A surface that mixes aromatic rings with acids and bases poses a chemical problem: a binder must cover the nonpolar parts without stranding the charges beside them. Here that surface belonged to a Nudix hydrolase domain-containing protein from Trebouxiophyceae, and the binder was a 71-residue minibinder with three helices and a C-terminal tail. All structures and binding outcomes were computed, and none was measured.

Target sequence: MLSSLVPDVFASNPVQQPKEQVQIVDENNQPIGSASRKDMREQQLLHRCSFVITRNSQEQVLVQKRVHFKEIYPSFYDPAPGGVVGAGESYEKSAAREIEEEMGISGVSLVRCFEFLYRDKMAQHFGGVFSCVYDGPLRLDPQEVESAEWWDLQDVKKLLQDGPVSPDSKIAFERYLKDCCGGS

Starting binder: MSSRKFTAEELEALAIAIWALYFALEERGSDDAAFKEVMRMRRELRRLWREVDKERGYEDGYRAGRREPRR

Each candidate was made from, and compared with, the working design, meaning the best one so far.

The first candidate carried p.Tyr22Gln in helix 1, where the tyrosine lay against target Met122 and hydrogen-bonded to the backbone of target Lys121. Predicted binding stayed about level. Glutamine only grazed Met122, and the binder shifted, losing the salt bridge between its Asp32 and Lys121. The contacts did not explain why these losses cost so little.

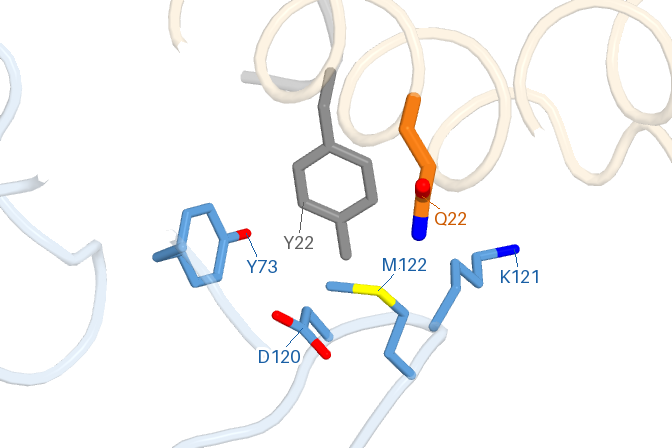
The p.Tyr22Gln replacement near target Lys121 and Met122, with the old side chain gray, the new one orange and target residues blue. Each close-up shows one of several predicted models, with close polar atoms joined by dashes; the text follows the consensus of the predictions, so the two can differ.

The replacement p.Glu68Ile altered a tail residue with no steady hold on the target. The calculation suggested that binding was essentially unchanged. Isoleucine found no lasting partner either, which probably made its chemistry unimportant.

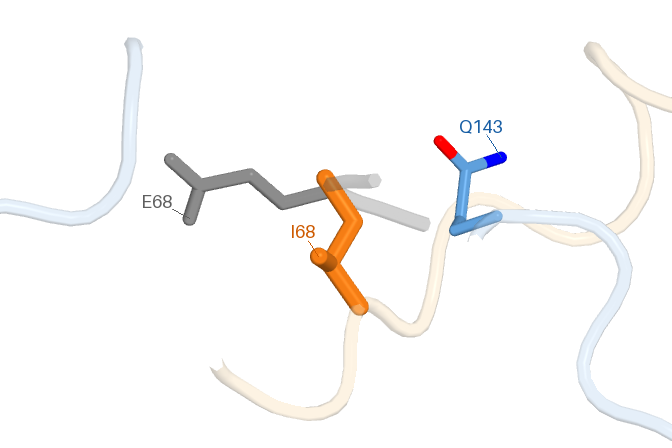
The p.Glu68Ile replacement with target Gln143.

In p.Glu26Arg/p.Tyr62Gly, the helix 1 glutamate had packed against target Asp120 and Lys121, bonding to the latter's backbone but sitting near the former's like charge. The helix 3 tyrosine had brushed target Gln143. The computed outcome was a decline, with no reliable binding arrangement. Arginine might have been too bulky, or glycine might have loosened the helix.

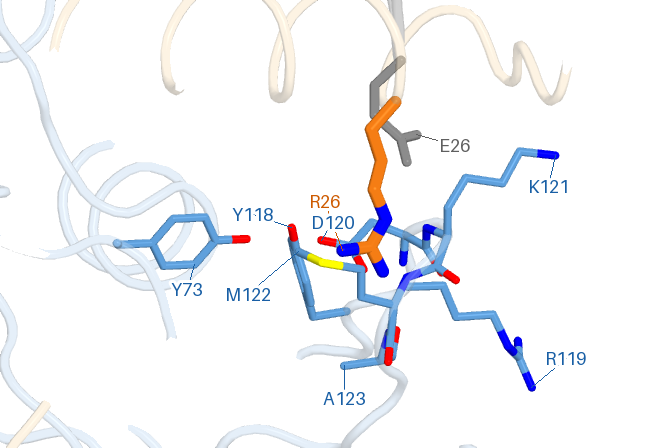
The p.Glu26Arg replacement among target Asp120, Lys121 and Met122.

With p.Tyr22Leu/p.Trp49Phe, the binder gave up the tyrosine beside target Lys121 and Met122 and a helix 2 tryptophan resting on target His68. Its predicted engagement was impaired, and its placement became uncertain. Both new side chains were smaller and may have covered too little, though neither could be blamed alone.

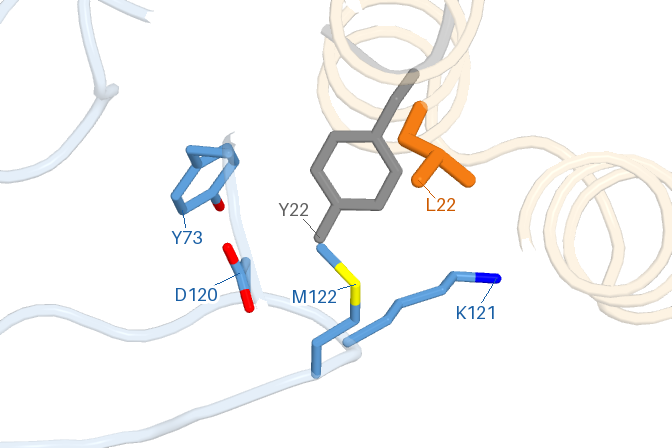
The p.Tyr22Leu replacement near target Asp120, Lys121 and Met122.

The pair p.Arg42Lys/p.Asp53Lys changed two helix 2 residues: an arginine salt-bridged to target Glu71 and an aspartate hydrogen-bonded to target His68. The candidate was predicted to be an inferior binder and could not be placed with confidence. Lysine offers neither arginine's broad array of hydrogen-bond donors nor aspartate's acceptors, so either loss could have mattered.

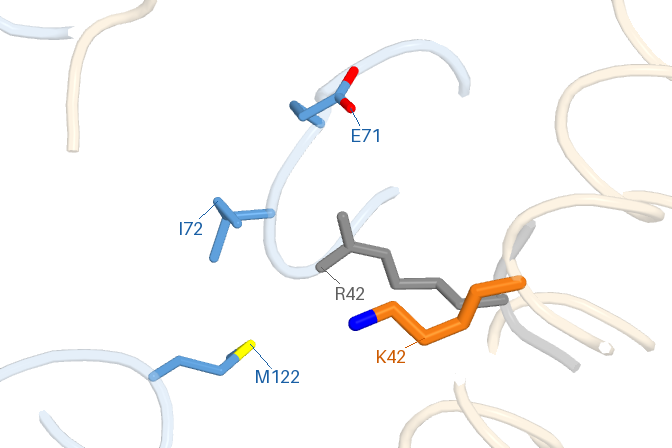
The p.Arg42Lys replacement near target Glu71 and Ile72.

Next came p.Arg46Ala/p.Arg70Asp. Binder Arg46, in helix 2, had skimmed target Phe69, Lys70 and Glu71, while Arg70, in the tail, formed salt bridges with target Asp141 and Glu144. Modelled in complex, the variant seemed no different as a binder. Alanine made no steady contact, and aspartate lay near the like charge of target Glu102. The tail's salt bridges had apparently been worth little.

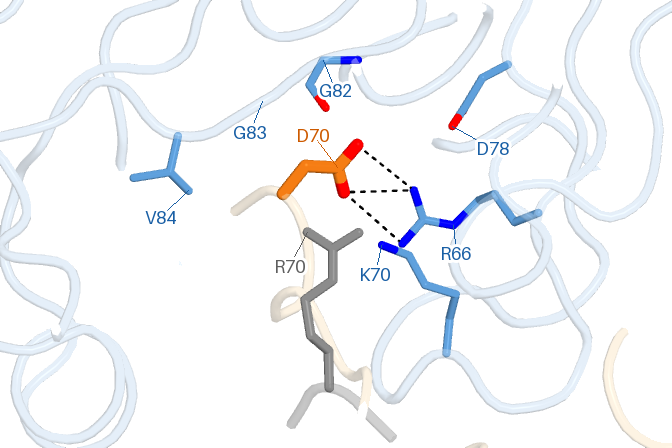
The p.Arg70Asp replacement near target Arg66, Asp78 and Val84.

The replacements p.Tyr22Lys/p.Arg42Tyr removed both the ring on target Met122 and the salt bridge to target Glu71. Predicted binding dropped, and no trustworthy complex emerged. A positive charge beside target Lys121 or the loss of the arginine could have been responsible.

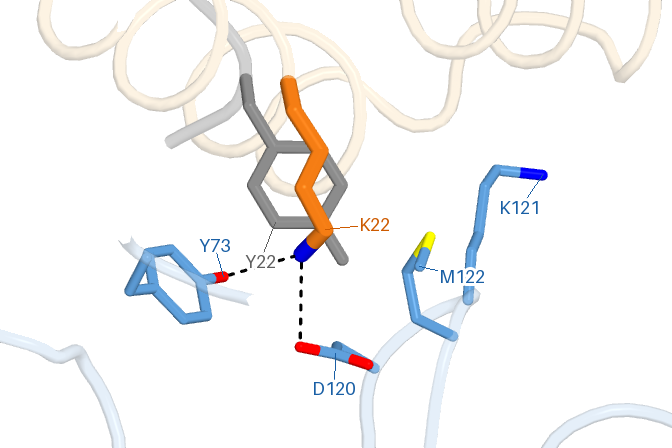
The p.Tyr22Lys replacement near target Lys121 and Met122.

In p.Tyr22Phe/p.Glu68Asp, the tyrosine lost the hydroxyl available for bonding to the backbone of target Lys121, and the unengaged tail glutamate was shortened. The calculation suggested stronger binding, and this became the working design. In a shifted pose, phenylalanine packed against target Asp120, Lys121 and Met122, while binder Asp68 remained free and binder Arg70 left target Asp141. A purely nonpolar ring plausibly fitted this loop better, although its effect was not isolated.

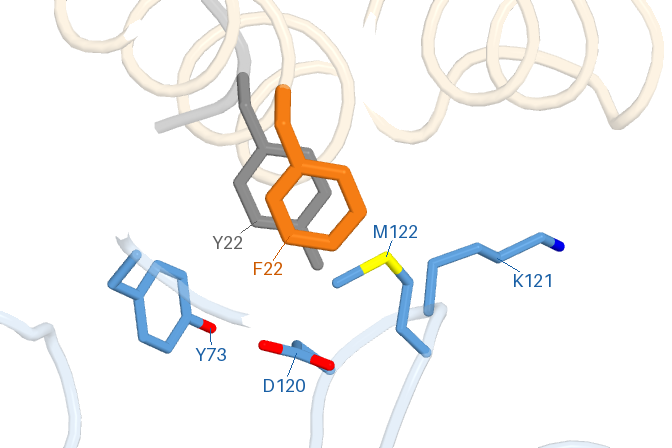
The p.Tyr22Phe replacement with target Asp120, Lys121 and Met122.

The single replacement p.Phe23Asn took away a helix 1 ring that had touched target Tyr73, Phe76 and Pro167. The computed outcome was an improvement, and the replacement was carried forward. The binder repositioned, with asparagine both packing against Tyr73 and hydrogen-bonding to it. Tyrosine has a polar hydroxyl as well as a ring, and satisfying it probably outweighed the lost nonpolar contact.

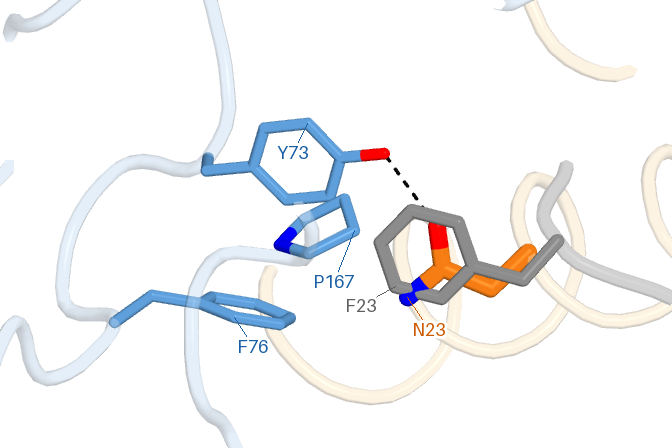
The p.Phe23Asn replacement with target Tyr73, Phe76 and Pro167.

In p.Trp19Val/p.Tyr62Arg, the helix 1 tryptophan had nestled among target Ile72, Tyr73, Pro74, Phe76 and Met122, and the tyrosine had by now settled on target Phe69. Predicted engagement was severely impaired, leaving no dependable pose. Valine could hardly fill the space of an indole ring, which was the likelier cause, but the arginine may have contributed.

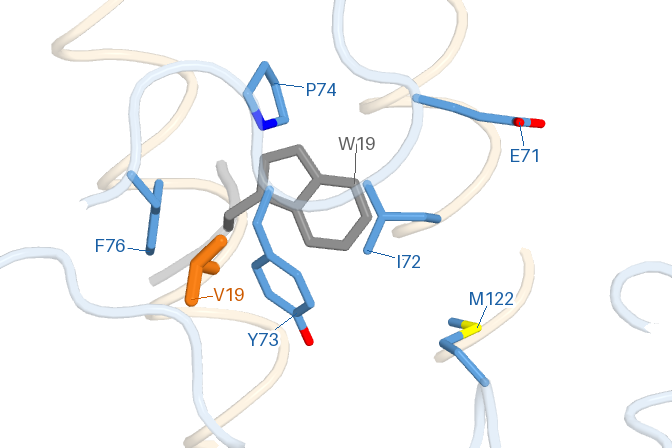
The p.Trp19Val replacement among target Ile72, Tyr73, Pro74, Phe76 and Met122.

The pair p.Glu26Arg/p.Arg70Val changed the glutamate that held target Asp120 and Lys121, along with a tail arginine now lacking a steady partner. The result was predicted to be an inferior binder. After a shift, binder Arg26 still touched Asp120 but lost the backbone bond to Lys121, while binder Val70 made a backbone-to-backbone bond with target Val84. Both candidates with Arg26 had now fared worse, suggesting that an opposite charge near Asp120 was not enough.

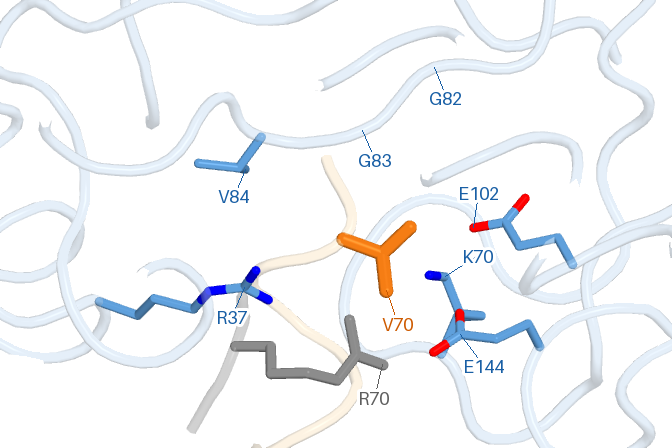
The p.Arg70Val replacement near target Gly83, Val84 and Glu102.

The replacement p.Arg50Gly removed a helix 2 side chain with no lasting target contact. The modelled variant seemed to bind about as well. Glycine likewise touched nothing steadily, and although the pose and tail contacts shifted, the position appeared to lie outside the interface.

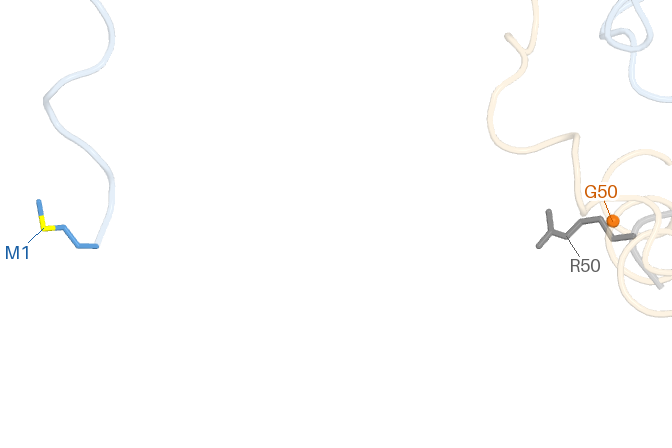
The p.Arg50Gly replacement with target Met1.

In p.Ile16Glu/p.Arg71Asp, the helix 1 isoleucine had packed against target Phe76 and Pro164, whereas the terminal arginine had no steady partner. Predicted binding dropped sharply. Glutamate kept only Pro164, the aspartate stayed free, and the displaced binder lost the packing of its Glu12 on target Ser75. Pushing a charge into a nonpolar patch was the most plausible cause.

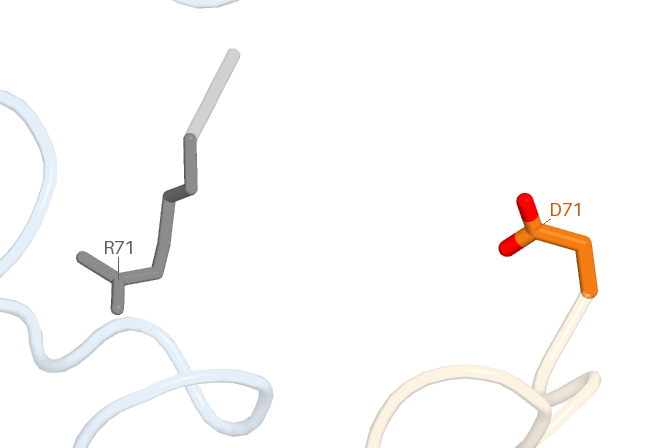
The p.Arg71Asp replacement, with no target residue close enough to be drawn.

The pair p.Glu26Asn/p.Pro69Ser returned to the glutamate beside target Asp120 and Lys121 and also changed a tail proline that made no steady contact. The calculation suggested much stronger binding, and this became the working design. Asparagine kept the packing on Asp120 and the backbone bond to Lys121, without a negative charge. Serine, which unlike proline has a backbone NH, bonded backbone to backbone with target Val84 and also hydrogen-bonded to target Glu102. In the shifted pose, binder Arg46 reached the backbone of target Phe69 and Lys70. Either replacement, or both, could have supplied the gain.

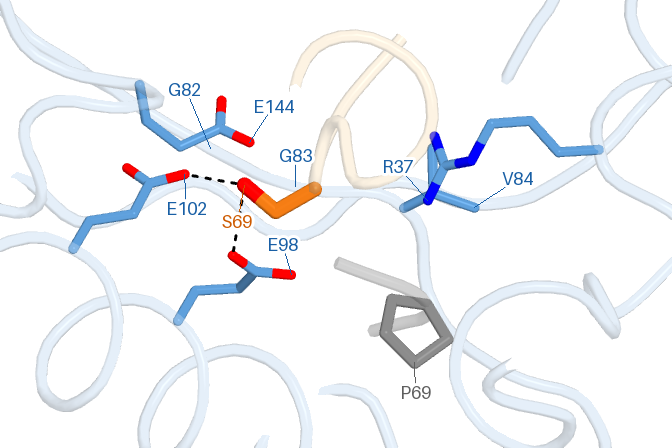
The p.Pro69Ser replacement near target Val84, Glu98 and Glu102.

In p.Ala15Glu/p.Arg42Tyr, the helix 1 alanine had lightly touched target Pro74 and Phe76, while the arginine packed on target Glu71 and bonded to its backbone. The computed outcome was a steep decline. Yet both new residues touched target Pro74, glutamate hydrogen-bonded to target Ser75, and tyrosine bonded to the backbone of target Lys70 and Glu71. The pose moved, and binder Arg46 lost its bond to that lysine. The contacts did not readily explain so large a fall, though crowding around Pro74 was possible.

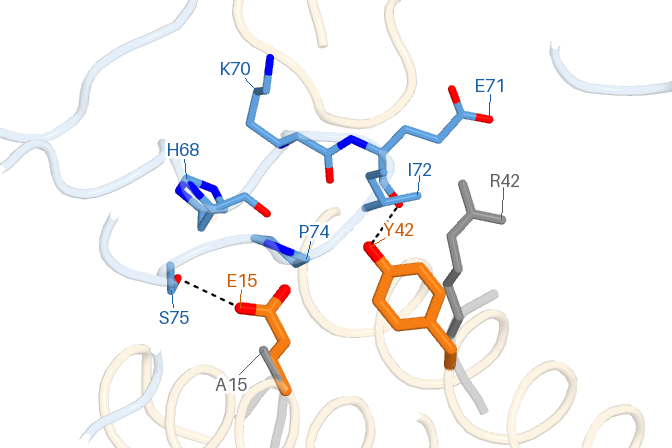
The p.Ala15Glu/p.Arg42Tyr replacements near target Lys70, Glu71, Pro74 and Ser75.

The replacement p.Trp49Tyr exchanged the ring resting on target His68. Predicted engagement was impaired. Tyrosine still lay on His68, and in the shifted pose binder Arg71 even gained a salt bridge to target Asp78. The broader indole probably covered the histidine better, consistent with the earlier candidate bearing phenylalanine here.

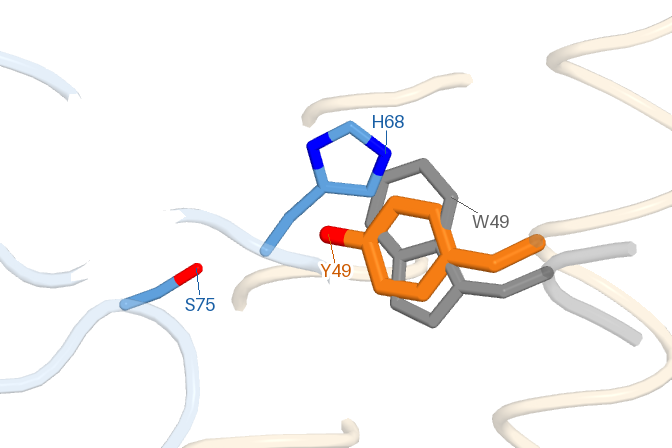
The p.Trp49Tyr replacement with target His68 and Ser75.

The pair p.Lys36Asp/p.Glu37Arg reversed two helix 2 charges, neither in steady contact with the target. The candidate was predicted to be a roughly equivalent binder. Both new side chains stayed clear of the target, and new tail salt bridges to target Arg37 and Asp78 brought no evident benefit.

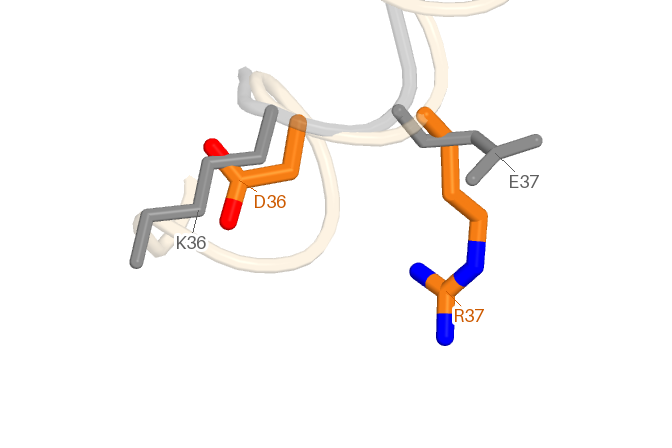
The p.Lys36Asp/p.Glu37Arg replacements, with no target residue close enough to be drawn.

In p.Arg40Ala/p.Ala64Asp, the helix 2 arginine had no steady partner, and the helix 3 alanine just reached target Gln143. The modelled variant seemed about equal as a binder. The pose and tail contacts shifted, but neither new residue engaged the target, so both positions were probably peripheral.

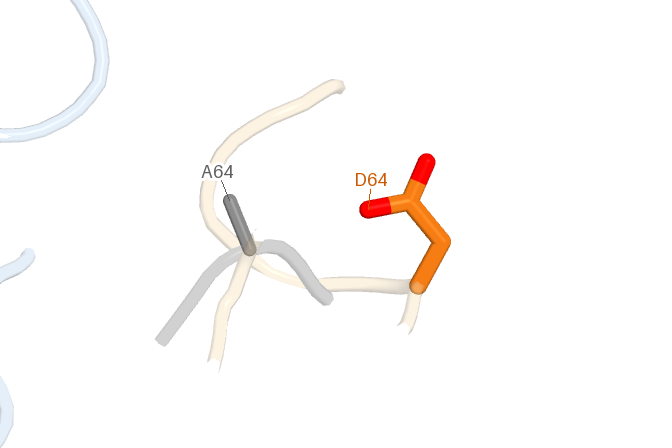
The p.Ala64Asp replacement, with no target residue close enough to be drawn.

The best design overall therefore carried p.Tyr22Phe/p.Phe23Asn/p.Glu26Asn/p.Glu68Asp/p.Pro69Ser. It had a confidently modelled interface and was predicted to bind far better than the starting design.

Final binder: MSSRKFTAEELEALAIAIWALFNALNERGSDDAAFKEVMRMRRELRRLWREVDKERGYEDGYRAGRRDSRR

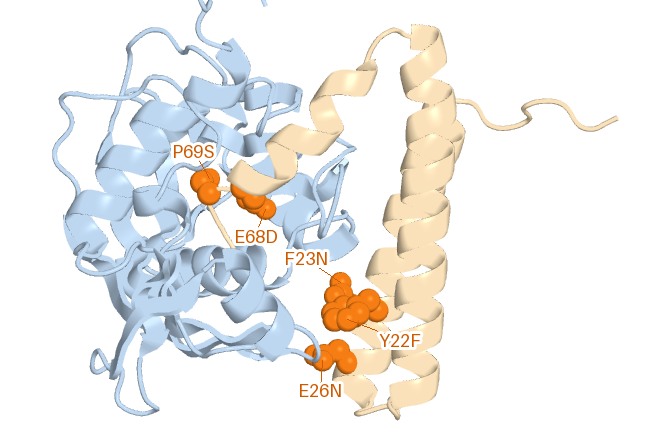
The whole final complex, with the target pale blue, the binder pale orange and side chains that differ from the start as orange spheres.

The predictions favored a nonpolar core on helix 1: Trp19 in the patch around target Tyr73 and Phe76, Ile16 against target Phe76 and Pro164, and Phe22 along target Asp120 to Met122. Beside it they favored small neutral amides, with binder Asn23 bonding to target Tyr73 and Asn26 to the backbone of target Lys121. On helix 2 they favored the large ring of Trp49 on target His68, along with keeping Arg42 at target Glu71 and Asp53 at His68. Among these positions, only 23 and 49 were shown to matter by single replacements.

Binder Ser69 offered useful-looking bonds to target Val84 and Glu102, but tail salt bridges came and went with little predicted effect, and binder positions 36, 37, 40, 50 and 64 tolerated change. The predictions argued against shrinking either tryptophan, placing an acid at binder position 15 or 16, installing arginine at 26 or replacing Arg42, with the caution that most of these changes were tried only in pairs.